Mutations in a minibinder designed against SdhE

The target was the bacterial FAD assembly factor SdhE.

Target sequence: MNNLIKKLQYRSNHRGTKEMDLLIGGFATENLKKMTLEELKEFEILLNFTDKELSSWLVDNKKNNDLENFSISNKIKEFKLKF

Starting binder: MYDRVLARIQGLGFRLIQMIKSGRASEAEIRRTQERIARRVARALALAESDEERDAVLKKARSIERLLEEYGQLGRARELRRLVRREVRRVARQ

In silico complex, binder last:
Amino acid sequence: MNNLIKKLQYRSNHRGTKEMDLLIGGFATENLKKMTLEELKEFEILLNFTDKELSSWLVDNKKNNDLENFSISNKIKEFKLKF
Amino acid sequence: MYDRVLARIQGLGFRLIQMIKSGRASEAEIRRTQERIARRVARALALAESDEERDAVLKKARSIERLLEEYGQLGRARELRRLVRREVRRVARQ
């Protein structure tokens, strides 16, 4: 699963905006090596959402029921709030 | 430890941009966040065990500076660069 972690880190750092690079990339940097395989698969699905969808959810704080359903969703929100 | 500090640089960078966009953060709060970033950059460089790890830290610092410039914050970008250089020199002397 080292290759999956490398792929997900790359995708997290290469979003369509630098703000999303910082947020999603930072979360990935802190958490990917600690994730179970199941969590990694969930994160991969989450990364398939568009930057507009993710930004609306995480930057504009708009509800998105699909994004809220991942087990890691609270961890991403917690990462944002630490700062 | 390196990964945790690198992640904090990224998170603080995101926070800094959100503070600026909101228009509600004081100059002191913005400066304090810039200082936190600079200290974490210096810390991460001290923890880095390879040129790859050092380059990753510097790339993130530059990305934050460029993002500030994209939001028209040239003075704050220059200040962040100065703070980073200062903290790196301070840690290197220890």

All structures and binding outcomes described here were computational predictions, and none came from an assay.

The first step applied Gly13→Asn/Phe14→Ile to helix 1 of the starting binder, the initial reference. Gly13 grazed target Leu22, while Phe14 lay against target Glu19, Leu23, Val59 and Lys80. Where these mutations were made, predicted affinity fell steeply. No reliable bound arrangement emerged, so crowding at position 13 and loss of the ring both remained possible causes.

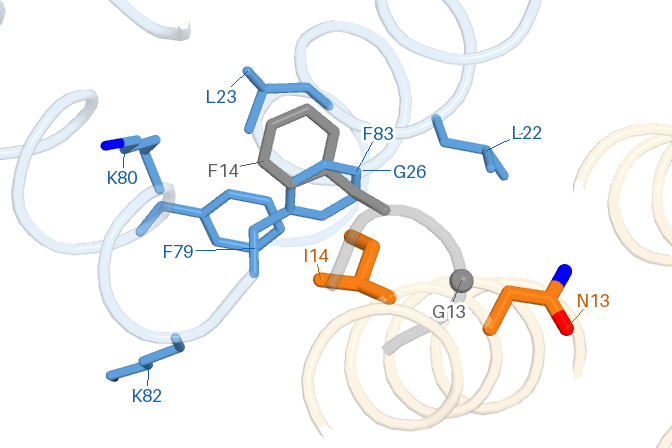
Gly13→Asn/Phe14→Ile, with old side chains in gray, new ones in orange and target residues, including Leu22, Leu23 and Lys80, in blue. These views use one predicted model apiece and draw its polar contacts as dashes; some don't hold up in repeat predictions, and the text doesn't count them.

Ile9→Val/Arg15→Lys also changed helix 1. Ile9 had no lasting target contact, whereas Arg15 rested on target Phe83 and hydrogen-bonded to its backbone. Carrying this pair, the binder formed a stronger predicted interaction than the reference, and replaced it. Lys15 kept both contacts and Val9 made none, so the contacts did not explain the gain.

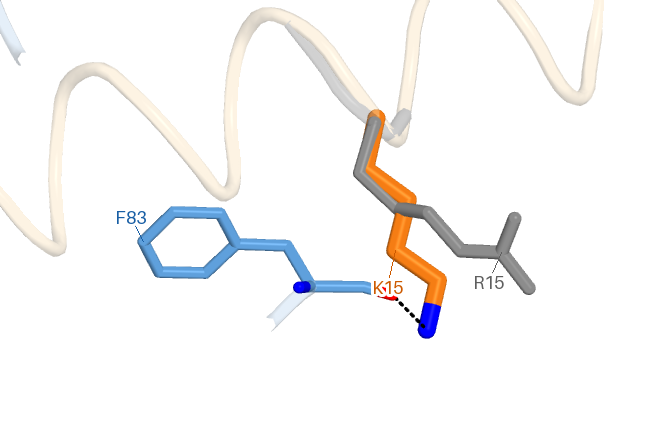
Arg15→Lys beside target Phe83.

Arg8→Gln/Gly11→Asn altered an arginine lying against target Phe83 and a glycine just reaching target Leu22, Phe79 and Phe83. In their presence, modelled binding appeared greatly diminished. The binder could not be placed with confidence, perhaps because a polar amide at position 11 fitted poorly among those hydrophobic residues.

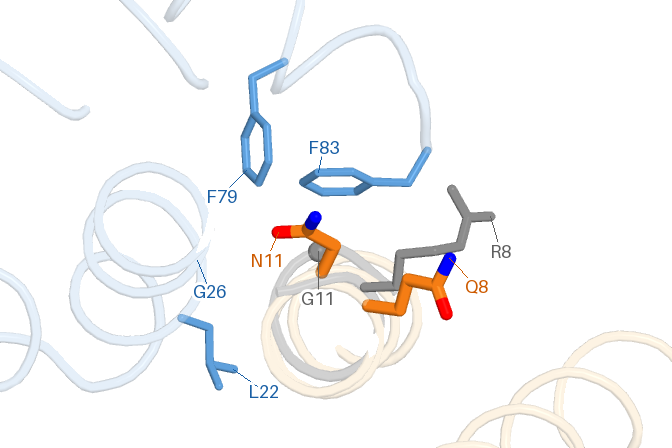
Arg8→Gln/Gly11→Asn with target Leu22, Gly26, Phe79 and Phe83.

Gln10→His/Gly11→Tyr changed the same glycine and its neighbour, which hydrogen-bonded to target Asn13 and Thr29 and touched Leu22 and Gly26. With these mutations, computed affinity dropped sharply. His10 lay over target Leu22, Gly25 and Gly26 without either hydrogen bond. Tyr11 bonded to target Glu30 and met Phe79 and Phe83, but binder Leu12 lost Phe83, suggesting that the added bulk disturbed the helix's seating.

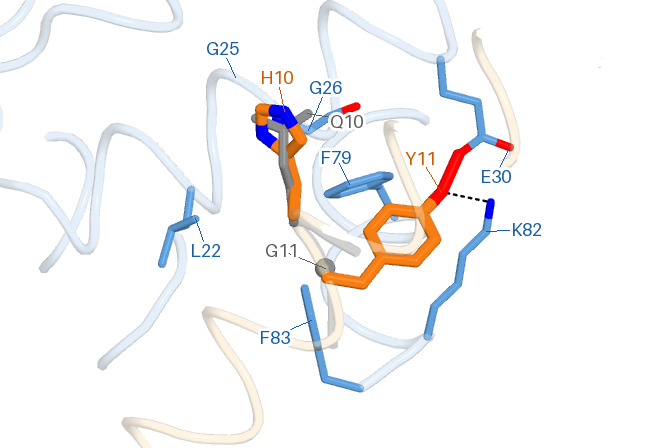
Gln10→His/Gly11→Tyr with target Leu22, Gly26, Glu30, Phe79 and Phe83.

Gly11→Leu/Gln18→Tyr replaced the glycine near the target's phenylalanines and a helix 1 glutamine hydrogen-bonded to target Glu19. This binder's predicted interaction was far weaker than that of the reference. No dependable complex was obtained; leucine may have been too large despite suiting its greasy surroundings.

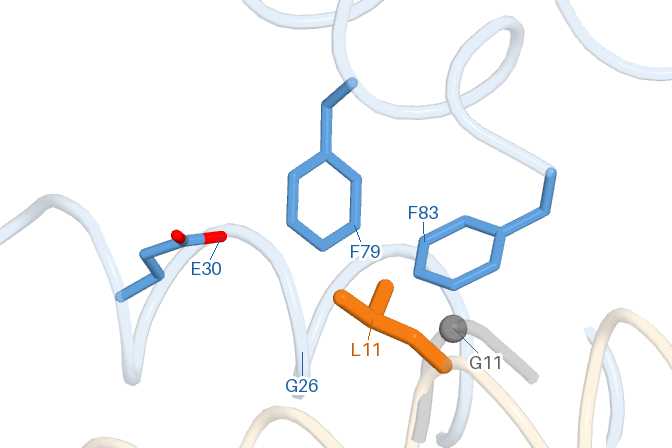
Gly11→Leu among target Gly26, Glu30, Phe79 and Phe83.

Arg8→Gln/Lys60→Ser revisited the arginine on target Phe83, along with a helix 3 lysine hydrogen-bonded to target Asn13. Predicted binding appeared enhanced, and the variant became the reference. Gln8 still touched Phe83, Ser60 only brushed target Leu22, and binder Gln10 also lost its bond to Asn13. The contacts offered no clear reason for the gain, but tolerance of Gln8 pointed to Asn11 as the earlier problem.

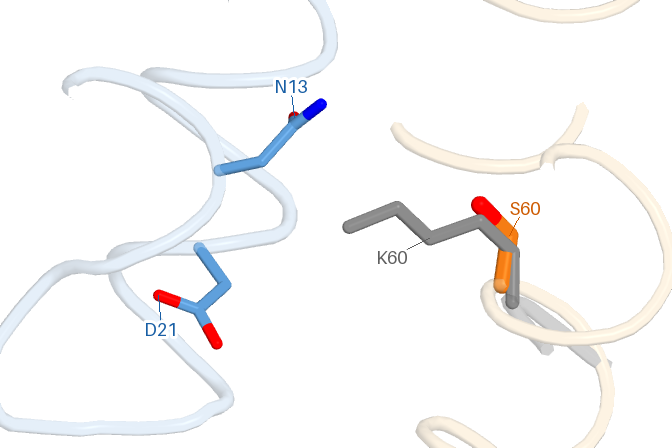
Lys60→Ser near target Asn13 and Asp21.

Ser63→Glu/Arg66→Glu changed two helix 3 residues beside target Lys18, which Ser63 skimmed and Arg66 leaned on. Where these mutations were made, predicted affinity climbed, and both entered the reference. Glu66 formed a salt bridge with Lys18, plausibly turning repulsion into attraction. Glu63 met target Lys18 and the like-charged Asp21, a cost perhaps offset by a new salt bridge from binder Lys59 to Asp21.

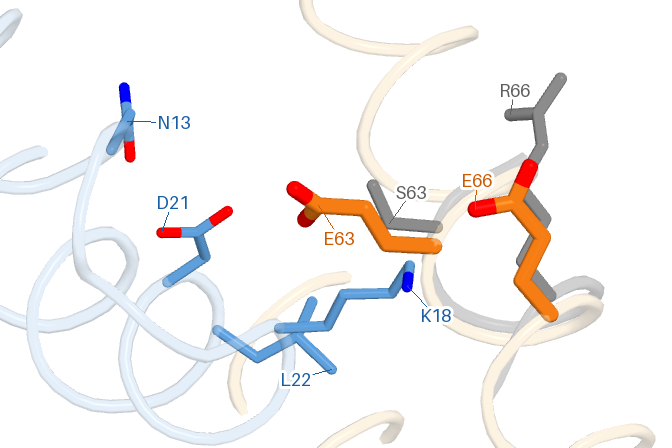
Ser63→Glu/Arg66→Glu with target Asn13, Lys18, Asp21 and Leu22.

Gly11→Val/Lys59→Asn paired the glycine facing target Phe79 with that helix 3 lysine, which bridged to target Asp21, touched His14 and bonded to the Asn13 backbone. Carrying both, the binder had a much weaker modelled interaction than the reference. Val11 pressed on target Gly26, Phe79 and Phe83, while Asn59 held no stable contact. Crowding and the lost polar links could each have contributed.

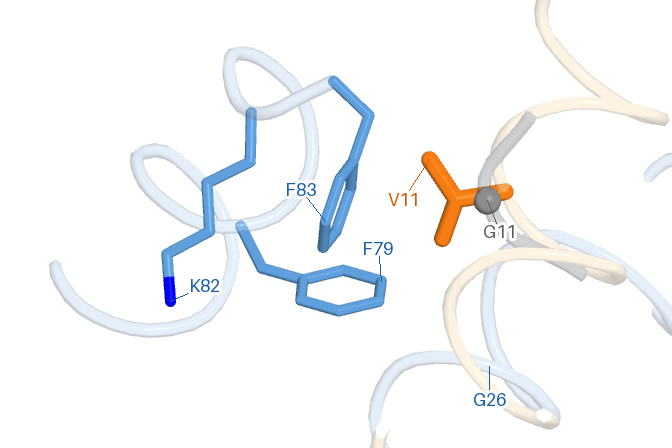
Gly11→Val beside target Gly26, Phe79 and Phe83.

Leu12→Tyr/Ile17→Met altered helix 1 residues resting on target Phe83 and Glu19, respectively. Computed binding appeared essentially unaffected, and the reference was retained. Tyr12 stayed on Phe83 and Met17 came away from the target, suggesting some latitude at both positions.

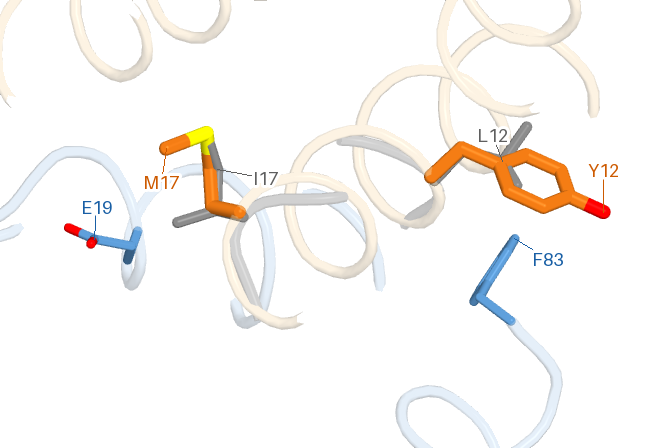
Leu12→Tyr/Ile17→Met with target Glu19 and Phe83.

Gln10→Phe/Ile17→Tyr replaced the glutamine that covered target Leu22 and Gly26 and bonded to Thr29, plus the isoleucine on target Glu19. With this pair, predicted affinity declined. Tyr17 still touched Glu19, and Phe10 spread over target Leu22, Gly25, Gly26 and Thr29. The extra packing probably did not repay the missing hydrogen bond and the loss of binder Lys59's polar links.

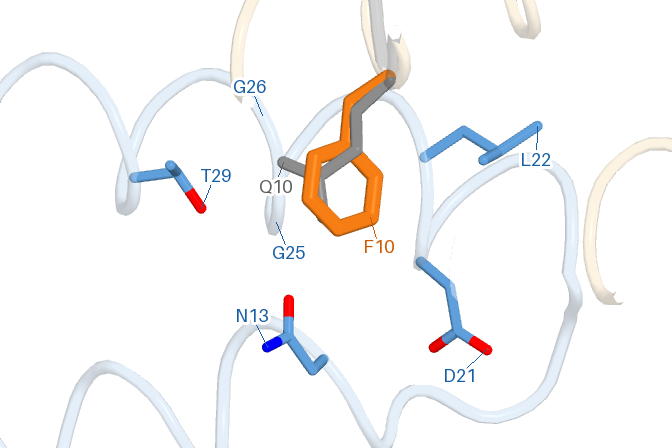
Gln10→Phe against target Leu22, Gly25, Gly26 and Thr29.

Gln8→Trp/Phe14→Leu changed the glutamine on target Phe83 and the ring spanning target Leu23, Val59 and Lys80. The resulting interaction was predicted to be weaker than that of the reference. Trp8 kept Phe83, but Leu14 reached only Leu23, and binder Gln18 lost its bond to target Glu19. Leucine was probably too small to fill the ring's place.

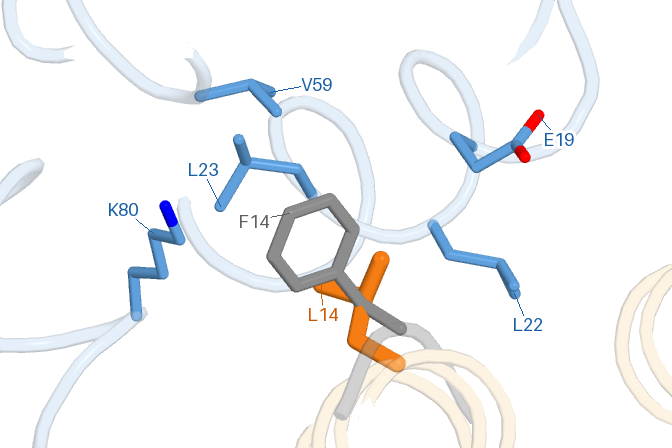
Phe14→Leu with target Glu19, Leu23, Val59 and Lys80.

Leu67→Phe/Tyr71→Thr lay in helix 3, where Leu67 touched target Lys18 and Glu19 and Tyr71 hydrogen-bonded to Glu19. In their presence, modelled binding appeared about the same, and neither was kept. Phe67 merely grazed Lys18 and Thr71 had no persistent contact, implying that the original contacts contributed little.

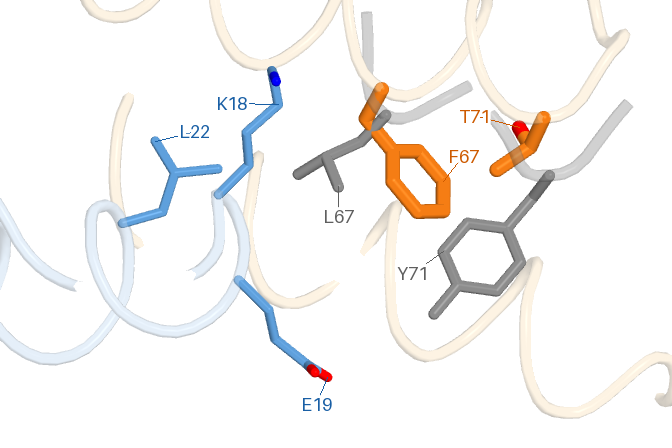
Leu67→Phe/Tyr71→Thr near target Lys18, Glu19 and Leu22.

Leu6→Arg/Lys21→Arg changed a helix 1 leucine lying on target Thr29 and a lysine salt-bridged to target Glu19. Where these were made, predicted affinity was preserved, and the reference stood. Both contacts survived, Arg6 bonded to target Asn13, and binder Gln10 gained bonds to target Asn13 and the Asp21 backbone. The new bonds may only have replaced bonds to water.

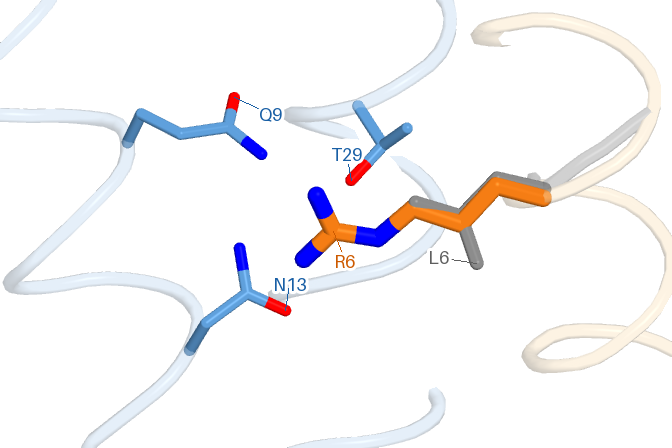
Leu6→Arg with target Gln9, Asn13 and Thr29.

Gln8→Val/Ile17→Arg altered the residues resting on target Phe83 and Glu19. Carrying these mutations, the binder formed a far weaker computed interaction than the reference. Its placement was too uncertain for contacts to explain the loss, although valine's poor helix propensity might have played a part.

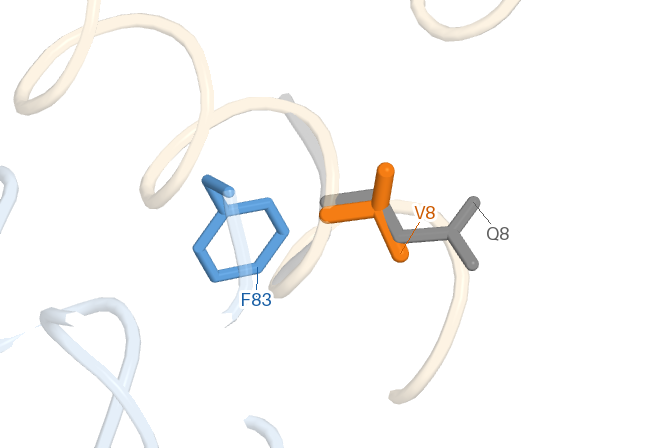
Gln8→Val beside target Phe83, with the variant laid onto the earlier design's pose.

Ile64→Phe/Tyr71→Lys replaced the helix 3 isoleucine against target Leu22 and the tyrosine bonded to target Glu19. Predicted binding appeared severely diminished. Phe64 still met Leu22 and Lys71 salt-bridged to Glu19, but binder Lys59 lost its polar links and binder Glu63 left target Lys18. The larger ring may have displaced helix 3.

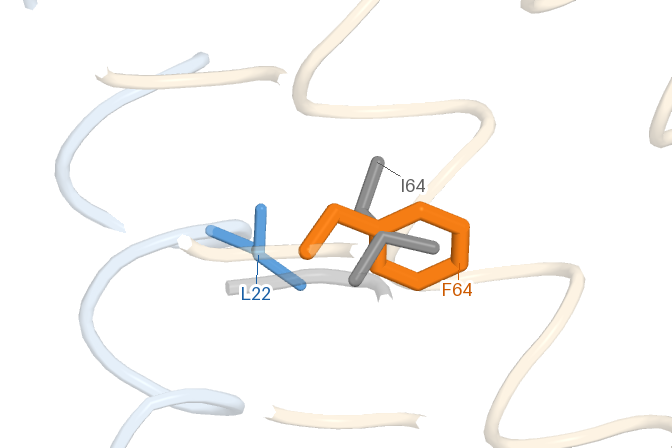
Ile64→Phe against target Leu22.

Gln8→Tyr/Gln10→Ile changed the glutamines that touched target Phe83 and hydrogen-bonded to target Thr29, respectively. With these mutations, expected affinity fell a long way. Tyr8 remained on Phe83 and Ile10 on target Leu22 and Gly26, but the Thr29 bond and binder Lys59's polar links disappeared. As with histidine and phenylalanine, losing the position 10 amide was a likely cost.

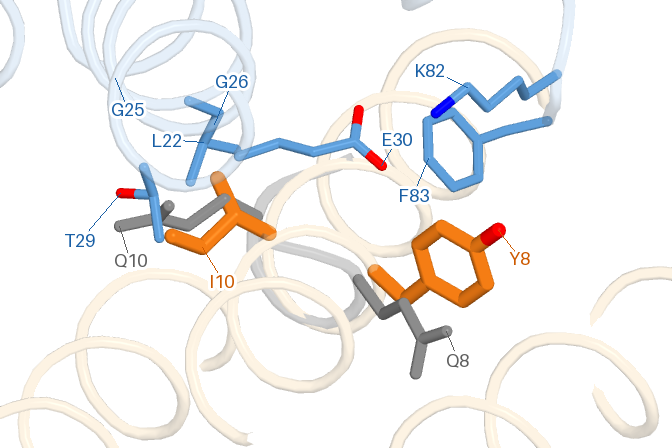
Gln8→Tyr/Gln10→Ile with target Leu22, Gly26, Thr29 and Phe83.

Gly11→Arg/Lys59→Tyr replaced the glycine near target Leu22, Phe79 and Phe83 and the lysine engaging target Asn13, His14 and Asp21. This binder's modelled interaction was weaker than that of the reference. Arg11 touched Phe79 and salt-bridged to target Glu30, while Tyr59 only skimmed the lysine's partners. The new bridge may have partly compensated for crowding.

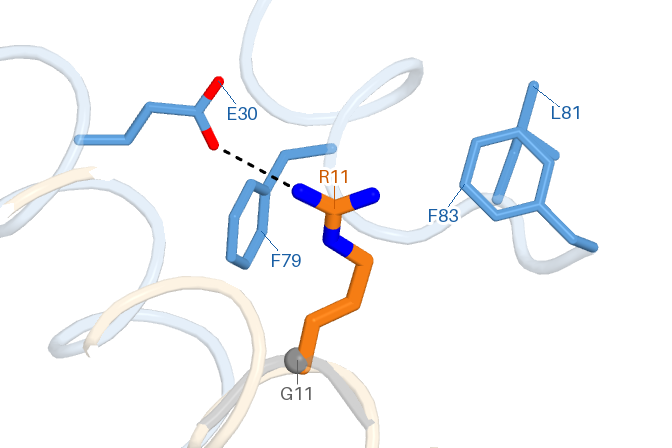
Gly11→Arg with target Glu30, Phe79 and Phe83.

Ala7→Val/Gln18→Arg altered a helix 1 alanine set against target Thr29 and Glu30 and the glutamine bonded to target Glu19. In their presence, predicted binding appeared much diminished. Val7 also reached target Phe79, but binder Leu6 and Gln8 lost their packing, and Arg18 left Glu19 to brush target Lys80 and Phe83. A shifted helix, the lost bond or both could have been responsible.

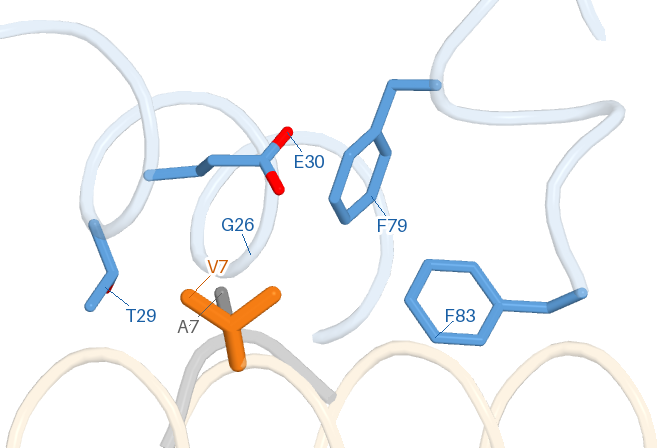
Ala7→Val among target Gly26, Thr29, Glu30 and Phe79.

Leu67→Tyr/Tyr71→His returned to the leucine on target Lys18 and Glu19 and the tyrosine bonded to Glu19. Where these mutations were made, computed affinity held level, and the reference was unchanged. Tyr67 touched both residues only faintly and His71 made no steady contact, again suggesting a forgiving stretch of helix 3.

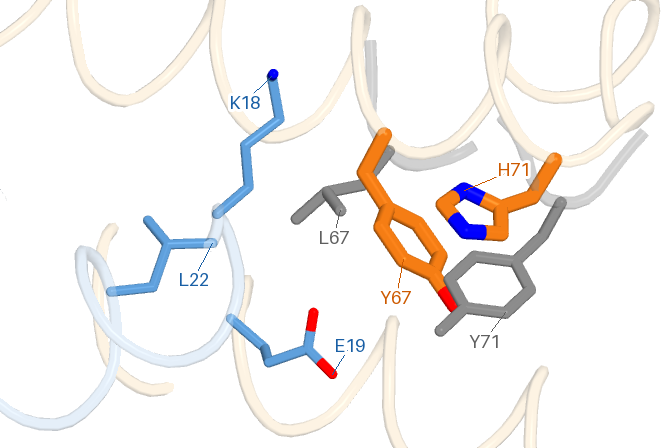
Leu67→Tyr/Tyr71→His near target Lys18, Glu19 and Leu22.

The best design overall carried Arg8→Gln/Ile9→Val/Arg15→Lys/Lys60→Ser/Ser63→Glu/Arg66→Glu. It was predicted to bind far better than the start, with a confidently modelled interface.

Final binder: MYDRVLAQVQGLGFKLIQMIKSGRASEAEIRRTQERIARRVARALALAESDEERDAVLKSAREIEELLEEYGQLGRARELRRLVRREVRRVARQ

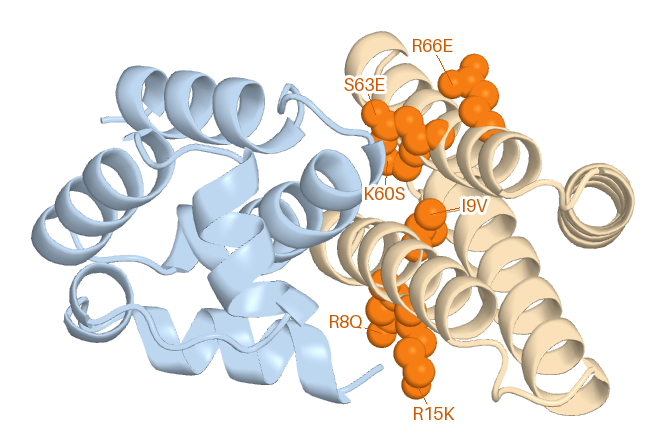
The whole final complex, with the target in pale blue, the binder in pale orange and side chains that differ from the start as orange spheres.

The predictions favored a closely seated helix 1, although paired mutations left individual contributions uncertain. That meant binder Gly11 by target Phe79 and Phe83, a small Ala7 against target Thr29 and Glu30, and aromatic Phe14 across target Leu23, Val59 and Lys80. Glutamines at binder positions 10 and 18 supplied hydrogen bonds to target Thr29 and Glu19. Binder Lys15 held target Phe83, and either lysine or arginine at position 21 paired with target Glu19.

On helix 3, the predictions favored complementary charges, with binder Glu63 and Glu66 near target Lys18 and binder Lys59 opposite target Asp21, alongside aliphatic Ile64 on target Leu22. Binder positions 12 and 67 accepted the aromatic replacements tried, and the Tyr71 hydrogen bond seemed dispensable. The changes to avoid were those seen only in weaker predicted binders, chiefly a side chain at position 11, added bulk at 7, 13 or 64, a smaller residue at 14, and replacement of Gln10, Gln18 or Lys59.